Editing a minibinder against a histidine phosphatase

The starting design is a helical minibinder of 66 residues, modelled with its first helix and the following loop lying across its target, a histidine phosphatase family protein from Caldilineaceae.

Target sequence: MQLYLIRHAHTQAHTDVDAAAWTLSERGRQQALALAQAAFWPHVDRIVLSREAKTRLTIEPVLAKFKLPIVTDGRFDELHRGGWIADYSAHVAQAFAAPQTPAGAWESAADARQRFVSGIDALIDTYPHETIALVGHGLTLSLYRAHLLGQPTVKLADWQNLPFAAVALVEPQTHQLLSDFRAVG

Starting design: KKFISLDDFSDEEKKELRSFIEMVYIYNTPISEVLSDEKGKEYYEFLEKNYTEEEIEELYKKLLNN

A model of the two together, with the target as the first chain:
């Protein structure tokens, strides 16, 4: 199995609309359009999404060009968080530095990584010969990247610098990051 | 507490405002996750009354440099 990992595109921050009315920002729309121009899409057999609407929005322009089956799996949802944080970067650094310990009300980094890996193992078992494009989230993708690289913890800067709509290529059965995350376009 | 302008913020409150901007506007944390907290509500109301999204990115840069 070949696996393209994609961070969702940038979204708008609004409360003037229903929470179910998530939209990409103008920047996010341009990212999704650029993503749809990537040369790898003709080789993709299946799209995998988290349950969060922003992952689906990110590939809408791809679906206009290609007829691809979609699988949704909650194991690829973002790390579960517990509300507003007074110093977000320091809190994320704490969560990464002590992965077995929940940082406040957050899901632990180890638990988020484990459910993501469990989802990948299920894809390998179900689709062992497919090329899959998976759209996920910044914290979980950073945890999986560190896992593939044999890093005991995520480097904070690696998460901070992960672009929206960035694409990596992975061979998960051999734990290989074949191409690191890079912005489209 | 009511914030009318950035001058109403203490140094600590400016750090908290920066953190709110990071969570919501920089890293796209869903706004519903942060509005359960009273300070989160106060910072959101201040930003929405006084700034566009483009202006919030400029404010963020200023808060990082100070």
């Amino acid at each position: 199995m070949q696996l393209y990992l994609i961070r969702h595109a940038h979204t708008q921050a609004h409360t003037d609309v229903d929470a179910a009315a998530w939209t990409l920002s103008e920047r996010g729309r341009q990212q999704a359009l650029a993503l749809a121009q990537a040369a790898f899409w003709p080789h993709v057999d299946r799209i995998v999404l988290s349950r969060e609407a922003k992952t689906r929005l990110t590939i809408e322009p791809v679906l206009a060009k290609f007829k691809l089956p979609i699988v949704t799996d909650g194991r690829f949802d973002e790390l579960h968080r517990g509300g507003w944080i007074a110093d977000y970067s320091a809190h994320v650094a704490q969560a990464f530095a002590a992965p077995q310990t929940p940082a406040g009300a957050w899901e632990s980094a180890a638990d988020a990584r484990q459910r993501f890996v469990s989802g990948i193992d299920a894809l390998i078992d179900t689709y062992p010969h497919e090329t899959i494009a998976l759209v996920g989230h910044g914290l979980t993708l950073s945890l999986y990247r560190a896992h593939l690289l044999g890093q005991p913890t995520v480097k904070l800067a690696d998460w901070q610098n992960l672009p929206f709509a960035a694409v990596a290529l992975v061979e998960p059965q051999t734990h290989q990051l074949l191409s690191d995350f890079r912005a489209v376009g | 507490k009511k914030f009318i302008s950035l001058d109403d913020f203490s140094d600590e409150e400016k750090k908290e405002l920066r953190s709110f901007i990071e969570m919501v506007y920089i890293y796209n944390t869903p706004i519903s996750e942060v509005l359960s907290d009273e300070k989160g509500k106060e910072y959101y109301e201040f930003l929405e009354k006084n700034y566009t999204e483009e202006e919030i990115e400029e404010l963020y840069k200023k808060l990082l440099n100070n």

In the binder's first helix, Ser19 hydrogen-bonds to the target's backbone from Ile85 to Tyr88, while Met23 and Tyr27 rest against target Tyr88. From the loop, binder Asn28 reaches target Thr11, and several side chains from the first three helices surround target Trp84.

Every structure and binding effect here is computed, and however believable, none has been measured. Each mutant is compared with the parent, the best design so far, and all edits are to the binder.

What happens with Lys15 to Met and Ser19 to Tyr? The mutant is predicted to bind far worse, and no reliable pose emerges. Lys15 only grazed target Ala86, but Ser19 tucked its hydroxyl against the target's backbone, where a tyrosine ring may not fit.

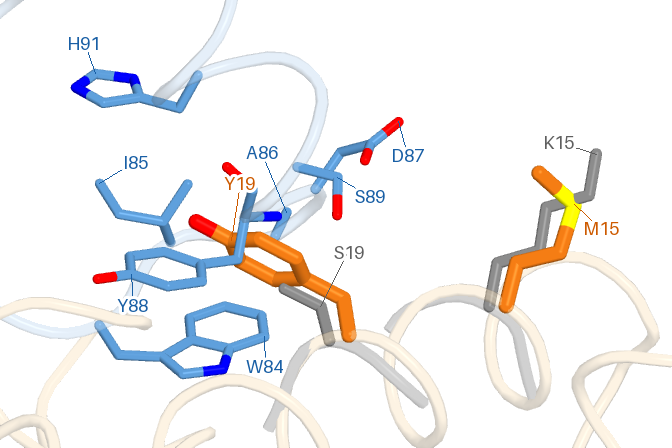
Ser19 to Tyr and Lys15 to Met, laid onto the parent's pose near target Trp84 to Ser89, with old side chains gray, new ones orange and target residues blue. The close-ups each come from a single predicted structure, whose polar contacts are dashed; some don't hold up in repeat predictions, and the text doesn't count them.

How about Glu22 to Arg with Leu35 to Met? Predicted binding is again far worse, with no trustworthy pose. Glu22 hydrogen-bonded to target Ser89 and lay against Tyr88, while Leu35 touched target Thr15. Arginine reverses the charge and lengthens the side chain, making it a plausible culprit.

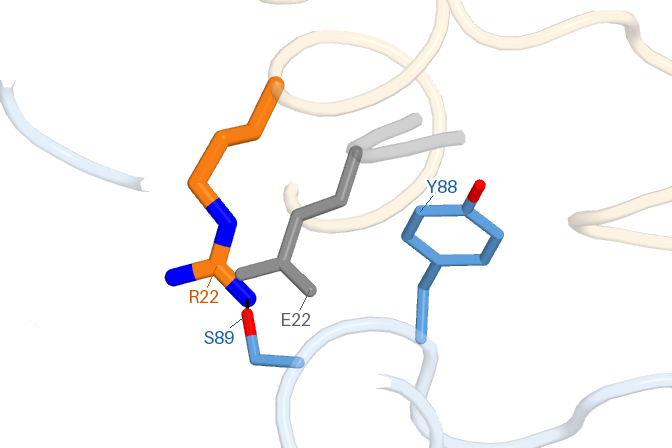
Glu22 to Arg beside target Tyr88 and Ser89.

What do Val24 to Ile and Glu33 to Val do? Together they are predicted to bind worse. Either residue at 24 just brushes target Ala13. Val33 lies against target Arg81 and Gly82 but cannot keep glutamate's salt bridge to Arg81, a loss that new hydrogen bonds from binder Thr29 apparently fail to offset.

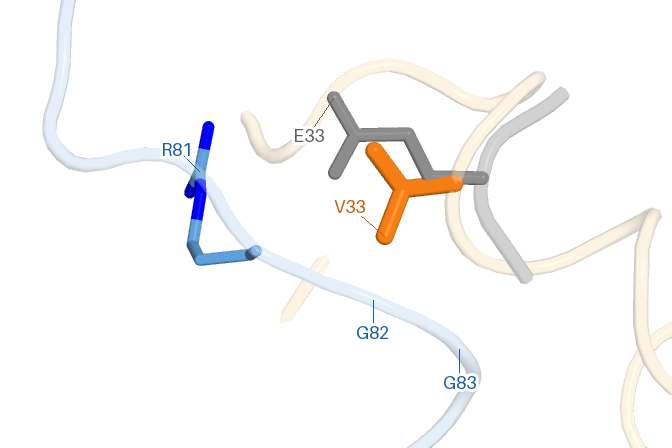
Glu33 to Val beside target Arg81, Gly82 and Gly83.

And Glu16 to Trp with Glu53 to Phe? This mutant is predicted to bind worse. Trp16 touches target Trp84 as the glutamate did, and Phe53 settles against target His10 and Arg27, where Glu53 only skimmed Gln12 and Ala13. Binder Glu22 ends up near the like-charged target Asp87, but the contacts offer no clear explanation.

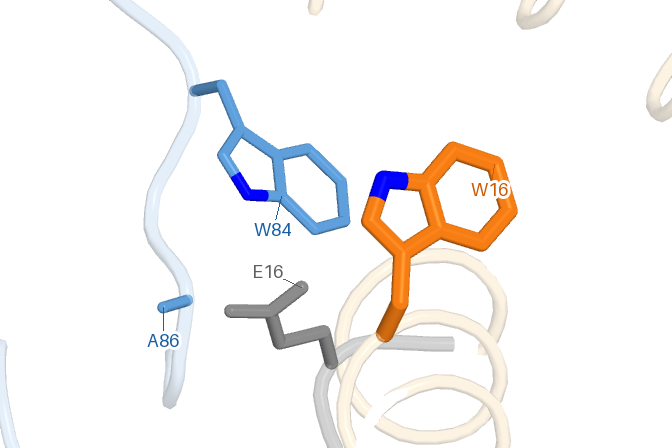
Glu16 to Trp beside target Trp84 and Ala86.

What comes of Ile31 to Ser and Tyr44 to Phe? The pair is predicted to bind better and becomes the parent. Ile31 touched target His14, whereas the smaller serine sits by Arg81 and Gly82. Phe44 gives up tyrosine's hydrogen bond to the backbone of target Thr15 but rests on both Ala13 and Thr15. Binder Tyr27 also gains a backbone hydrogen bond to target Arg7. The loop may be seating more comfortably, though neither edit can be credited alone.

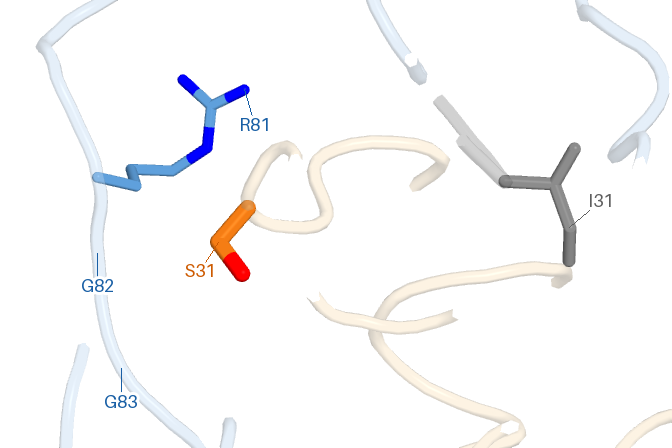
Ile31 to Ser near target Arg81 to Gly83, with the old binder laid onto the new pose.

What about Arg18 to Lys and Phe44 to Asp? Binding is predicted to be far worse. Lys18 does not hold arginine's salt bridge to target Asp87. Asp44 hydrogen-bonds to target Thr15 but leaves Ala13, suggesting that a small charged group is a poor substitute for a ring on this patch.

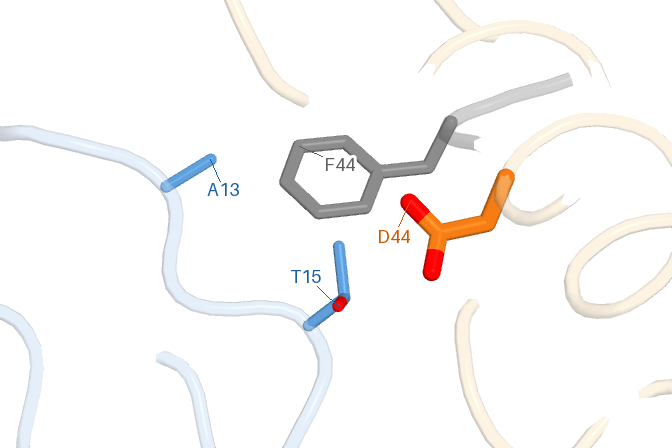
Phe44 to Asp beside target Ala13 and Thr15.

Where do Tyr25 to Thr and Leu35 to Trp lead? Predicted binding stays about the same, so the parent is kept. Position 25 holds target His10 through its backbone, which threonine does too. Leu35 touched target Thr15 and Trp22; tryptophan extends over Ala13 to Asp16 and hydrogen-bonds to the backbone of His14 and Val17. The broader contact brings the pair no evident gain.

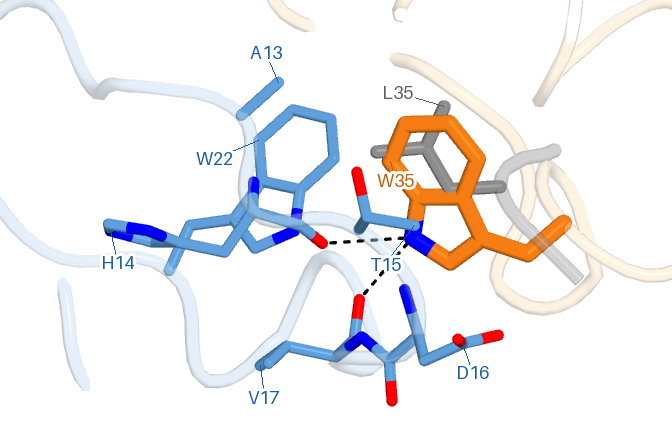
Leu35 to Trp among target Ala13 to Val17 and Trp22.

How do Val24 to Phe and Asn28 to Asp fare? The mutant is predicted to bind better, and both edits carry forward. The pose shifts, and Phe24 makes only glancing contact where valine touched target Trp22. Asn28 hydrogen-bonded to target Thr11, but Asp28 forms a salt bridge with Arg81 and a hydrogen bond with Tyr88. That pairing plausibly outweighs the nearby negative charge of target Glu78, although Phe24 may contribute too.

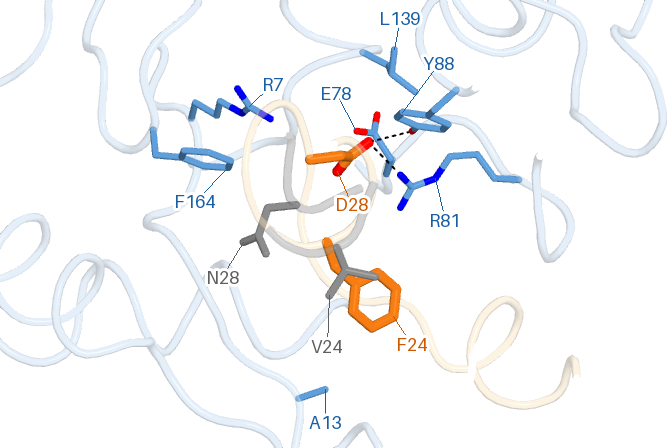
Asn28 to Asp and Val24 to Phe, with target Ala13, Glu78, Arg81 and Tyr88.

What if Arg18 to Lys is paired with Gly40 to Val? The prediction is for worse binding. Arg18 no longer had a steady partner, and lysine only grazes target Asp87. Val40 presses on target Trp84, which glycine scarcely reached. The pose moves and binder Asp28 loses its bridge to target Arg81, perhaps because the added bulk displaces the binder.

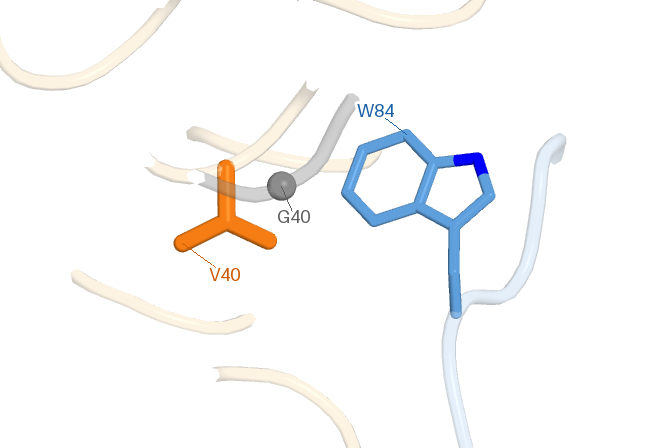
Gly40 to Val beside target Trp84.

What is the effect of Tyr27 to Phe and Pro30 to Ile? They are predicted to bind worse. Phe27 keeps tyrosine's contacts with target Arg7, Trp159 and Gln160 and adds Tyr88. Ile30 retains target Trp22 but loses proline's contacts with Gln12, Ala13 and Lys54. Binder Asp28 turns from target Arg81 to Thr11, so proline's rigidity may help shape the loop.

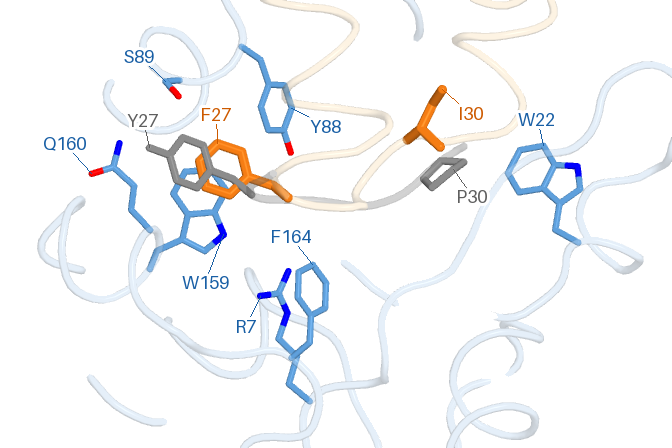
Tyr27 to Phe and Pro30 to Ile, with target Arg7, Trp22, Tyr88 and Trp159.

What follows from Thr29 to Ala and Glu42 to Leu? This mutant is predicted to bind better and takes over as parent. Thr29 touched target His8, His10 and Phe164 and hydrogen-bonded to Lys54; Ala29 instead bonds through its backbone to Arg81. Binder Asp28 adds contact with target Trp159. Position 42 has no lasting target contact either way, though leucine could help the binder's own fold, so the credit is shared.

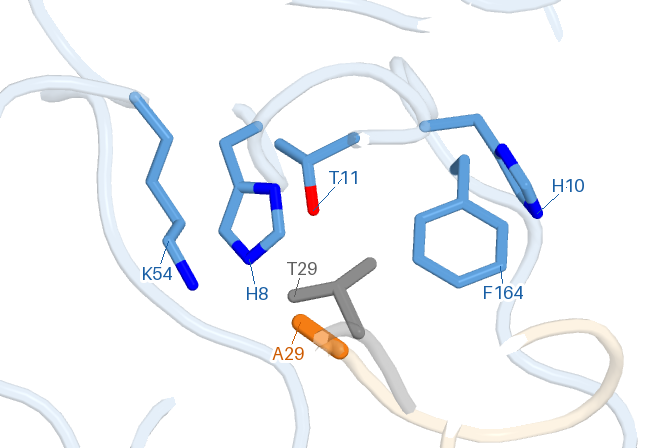
Thr29 to Ala near target His8, His10, Lys54 and Phe164.

How does the design take Glu22 to Asp and Asp28 to Tyr? It is predicted to bind far worse. Asp22 preserves the hydrogen bond to target Ser89. Tyr28 lies by target Thr11 and Phe164, abandoning aspartate's links to Arg81 and Tyr88. Losing the charge that pairs with the arginine seems the likelier cause.

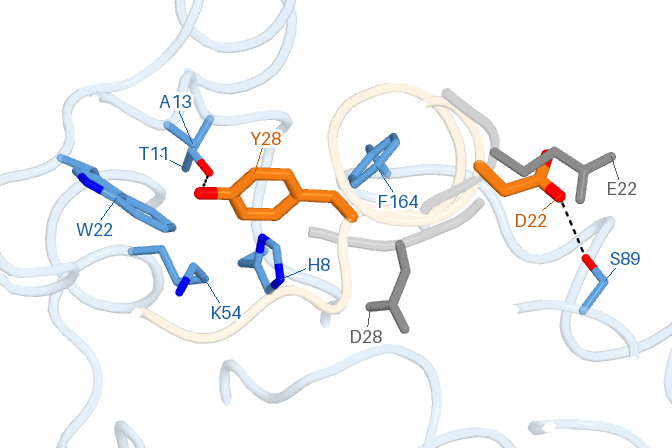
Asp28 to Tyr and Glu22 to Asp, with target Thr11, Ser89 and Phe164.

What about Glu48 to Asp with Glu53 to Asp? Far worse binding is predicted, although both charges are preserved. Position 48 loses a faint touch on target Gln12, and the shorter Asp53 no longer hydrogen-bonds to target Ser25. The bridge from binder Asp28 to target Arg81 also disappears. Reach may matter, but these local changes hardly explain so large a drop.

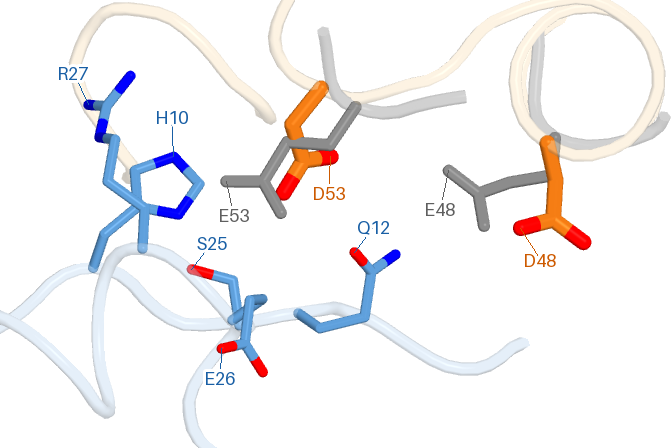
Glu53 to Asp and Glu48 to Asp near target Gln12, Ser25 and Arg27.

And Met23 to Leu with Ala29 to Pro? The pair is predicted to bind far worse. Leu23 keeps methionine's contact with target Tyr88 and adds Trp84, while Pro29 keeps the backbone bond to target Arg81 and adds Trp22. Yet the pose shifts, taking binder Asp28 off target Tyr88 and Trp159. A branched side chain or a stiffer loop could be responsible.

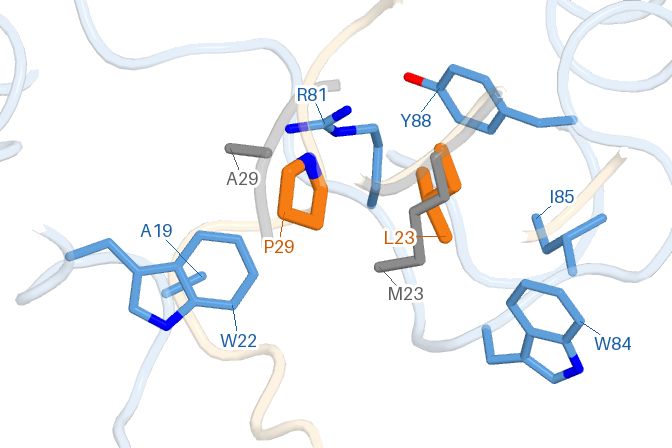
Ala29 to Pro and Met23 to Leu near target Trp22, Arg81, Trp84 and Tyr88, with the old binder laid onto the new pose.

What do Glu22 to Arg and Tyr25 to Lys bring? Predicted binding is far worse, and the pose is too uncertain to read. In the parent, these positions hydrogen-bond to target Ser89 and His10 respectively. Both mutants with Arg22 lack a reliable pose, which points toward that edit without isolating it.

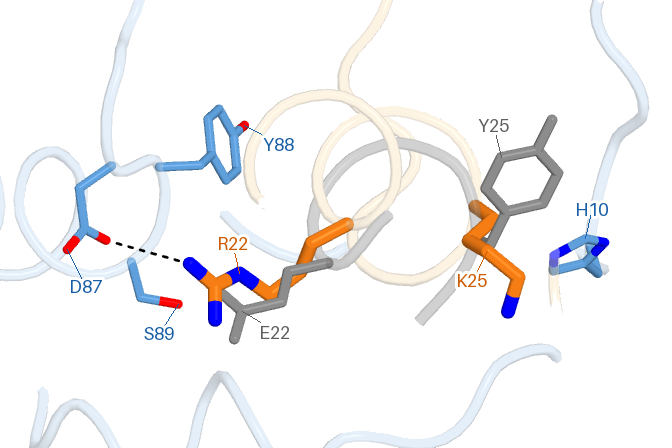
Tyr25 to Lys and Glu22 to Arg near target His10, Tyr88 and Ser89.

How do Met23 to Ile and Ser31 to Leu turn out? The mutant is predicted to bind far worse. Ile23 still touches target Tyr88, and Leu31 leans on target Arg81, which serine only brushed. Binder Asp28 loses its bridge to that arginine, possibly through crowding. This would fit the earlier gain when serine replaced isoleucine.

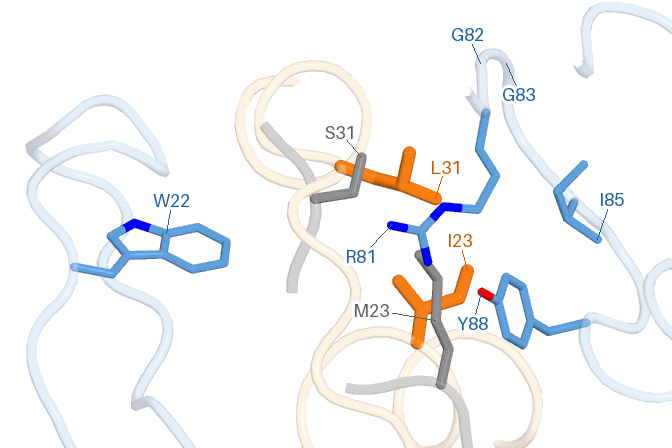
Ser31 to Leu and Met23 to Ile near target Arg81, Gly82 and Tyr88.

What happens with Asp28 to Tyr and Gly40 to Phe? Binding is predicted to be far worse, with no dependable pose. Tyrosine removes the charge facing target Arg81, and phenylalanine puts a ring where glycine lay close to target Trp84. Either could be disruptive.

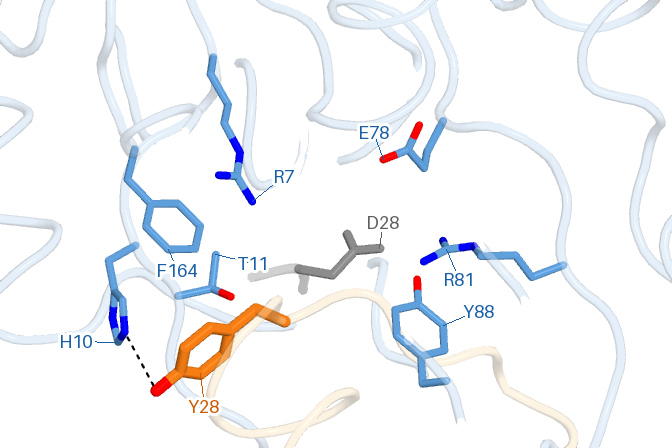
Asp28 to Tyr among target Thr11, Glu78, Arg81 and Tyr88.

The best design carries Val24 to Phe, Asn28 to Asp, Thr29 to Ala, Ile31 to Ser, Glu42 to Leu and Tyr44 to Phe. It is predicted to bind far better than the start, with a confidently modelled interface.

Final design: KKFISLDDFSDEEKKELRSFIEMFYIYDAPSSEVLSDEKGKLYFEFLEKNYTEEEIEELYKKLLNN

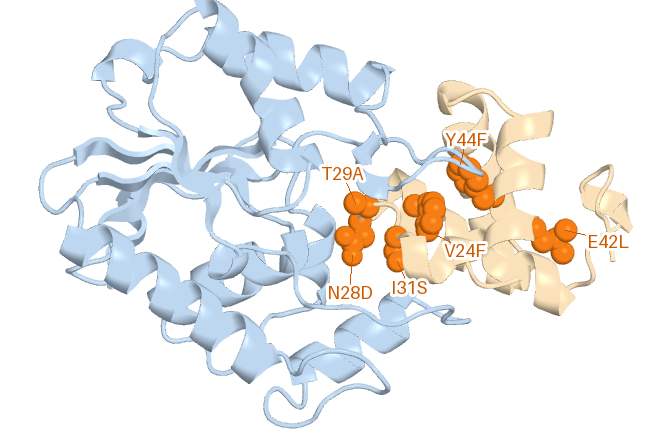
The final complex, with the target pale blue, the binder pale orange and side chains that differ from the start as orange spheres.

Because the edits come in pairs, what this target wants is inferred position by position. The predictions favor a binder loop with aspartate at 28 facing target Arg81 and Tyr88, followed by a small alanine, a rigid proline and a small serine. In the first helix, they favor Ser19 against the target's backbone, Glu22 at target Ser89, the unbranched Met23 on target Tyr88, and an aromatic at 27 against target Trp159 and Gln160. Further along, binder Val34, Asp37, Lys39 and Tyr43 surround target Trp84, a ring at 44 covers target Ala13 to Thr15, and Glu53 reaches target Ser25.

The predictions disfavor mutants with added bulk at binder positions 19, 28, 31 or 40, arginine at 22, or aspartate at 44. Above all, they favor preserving Asp28's hold on target Arg81 and Tyr88, since extra contacts elsewhere repeatedly fail to make up for its loss.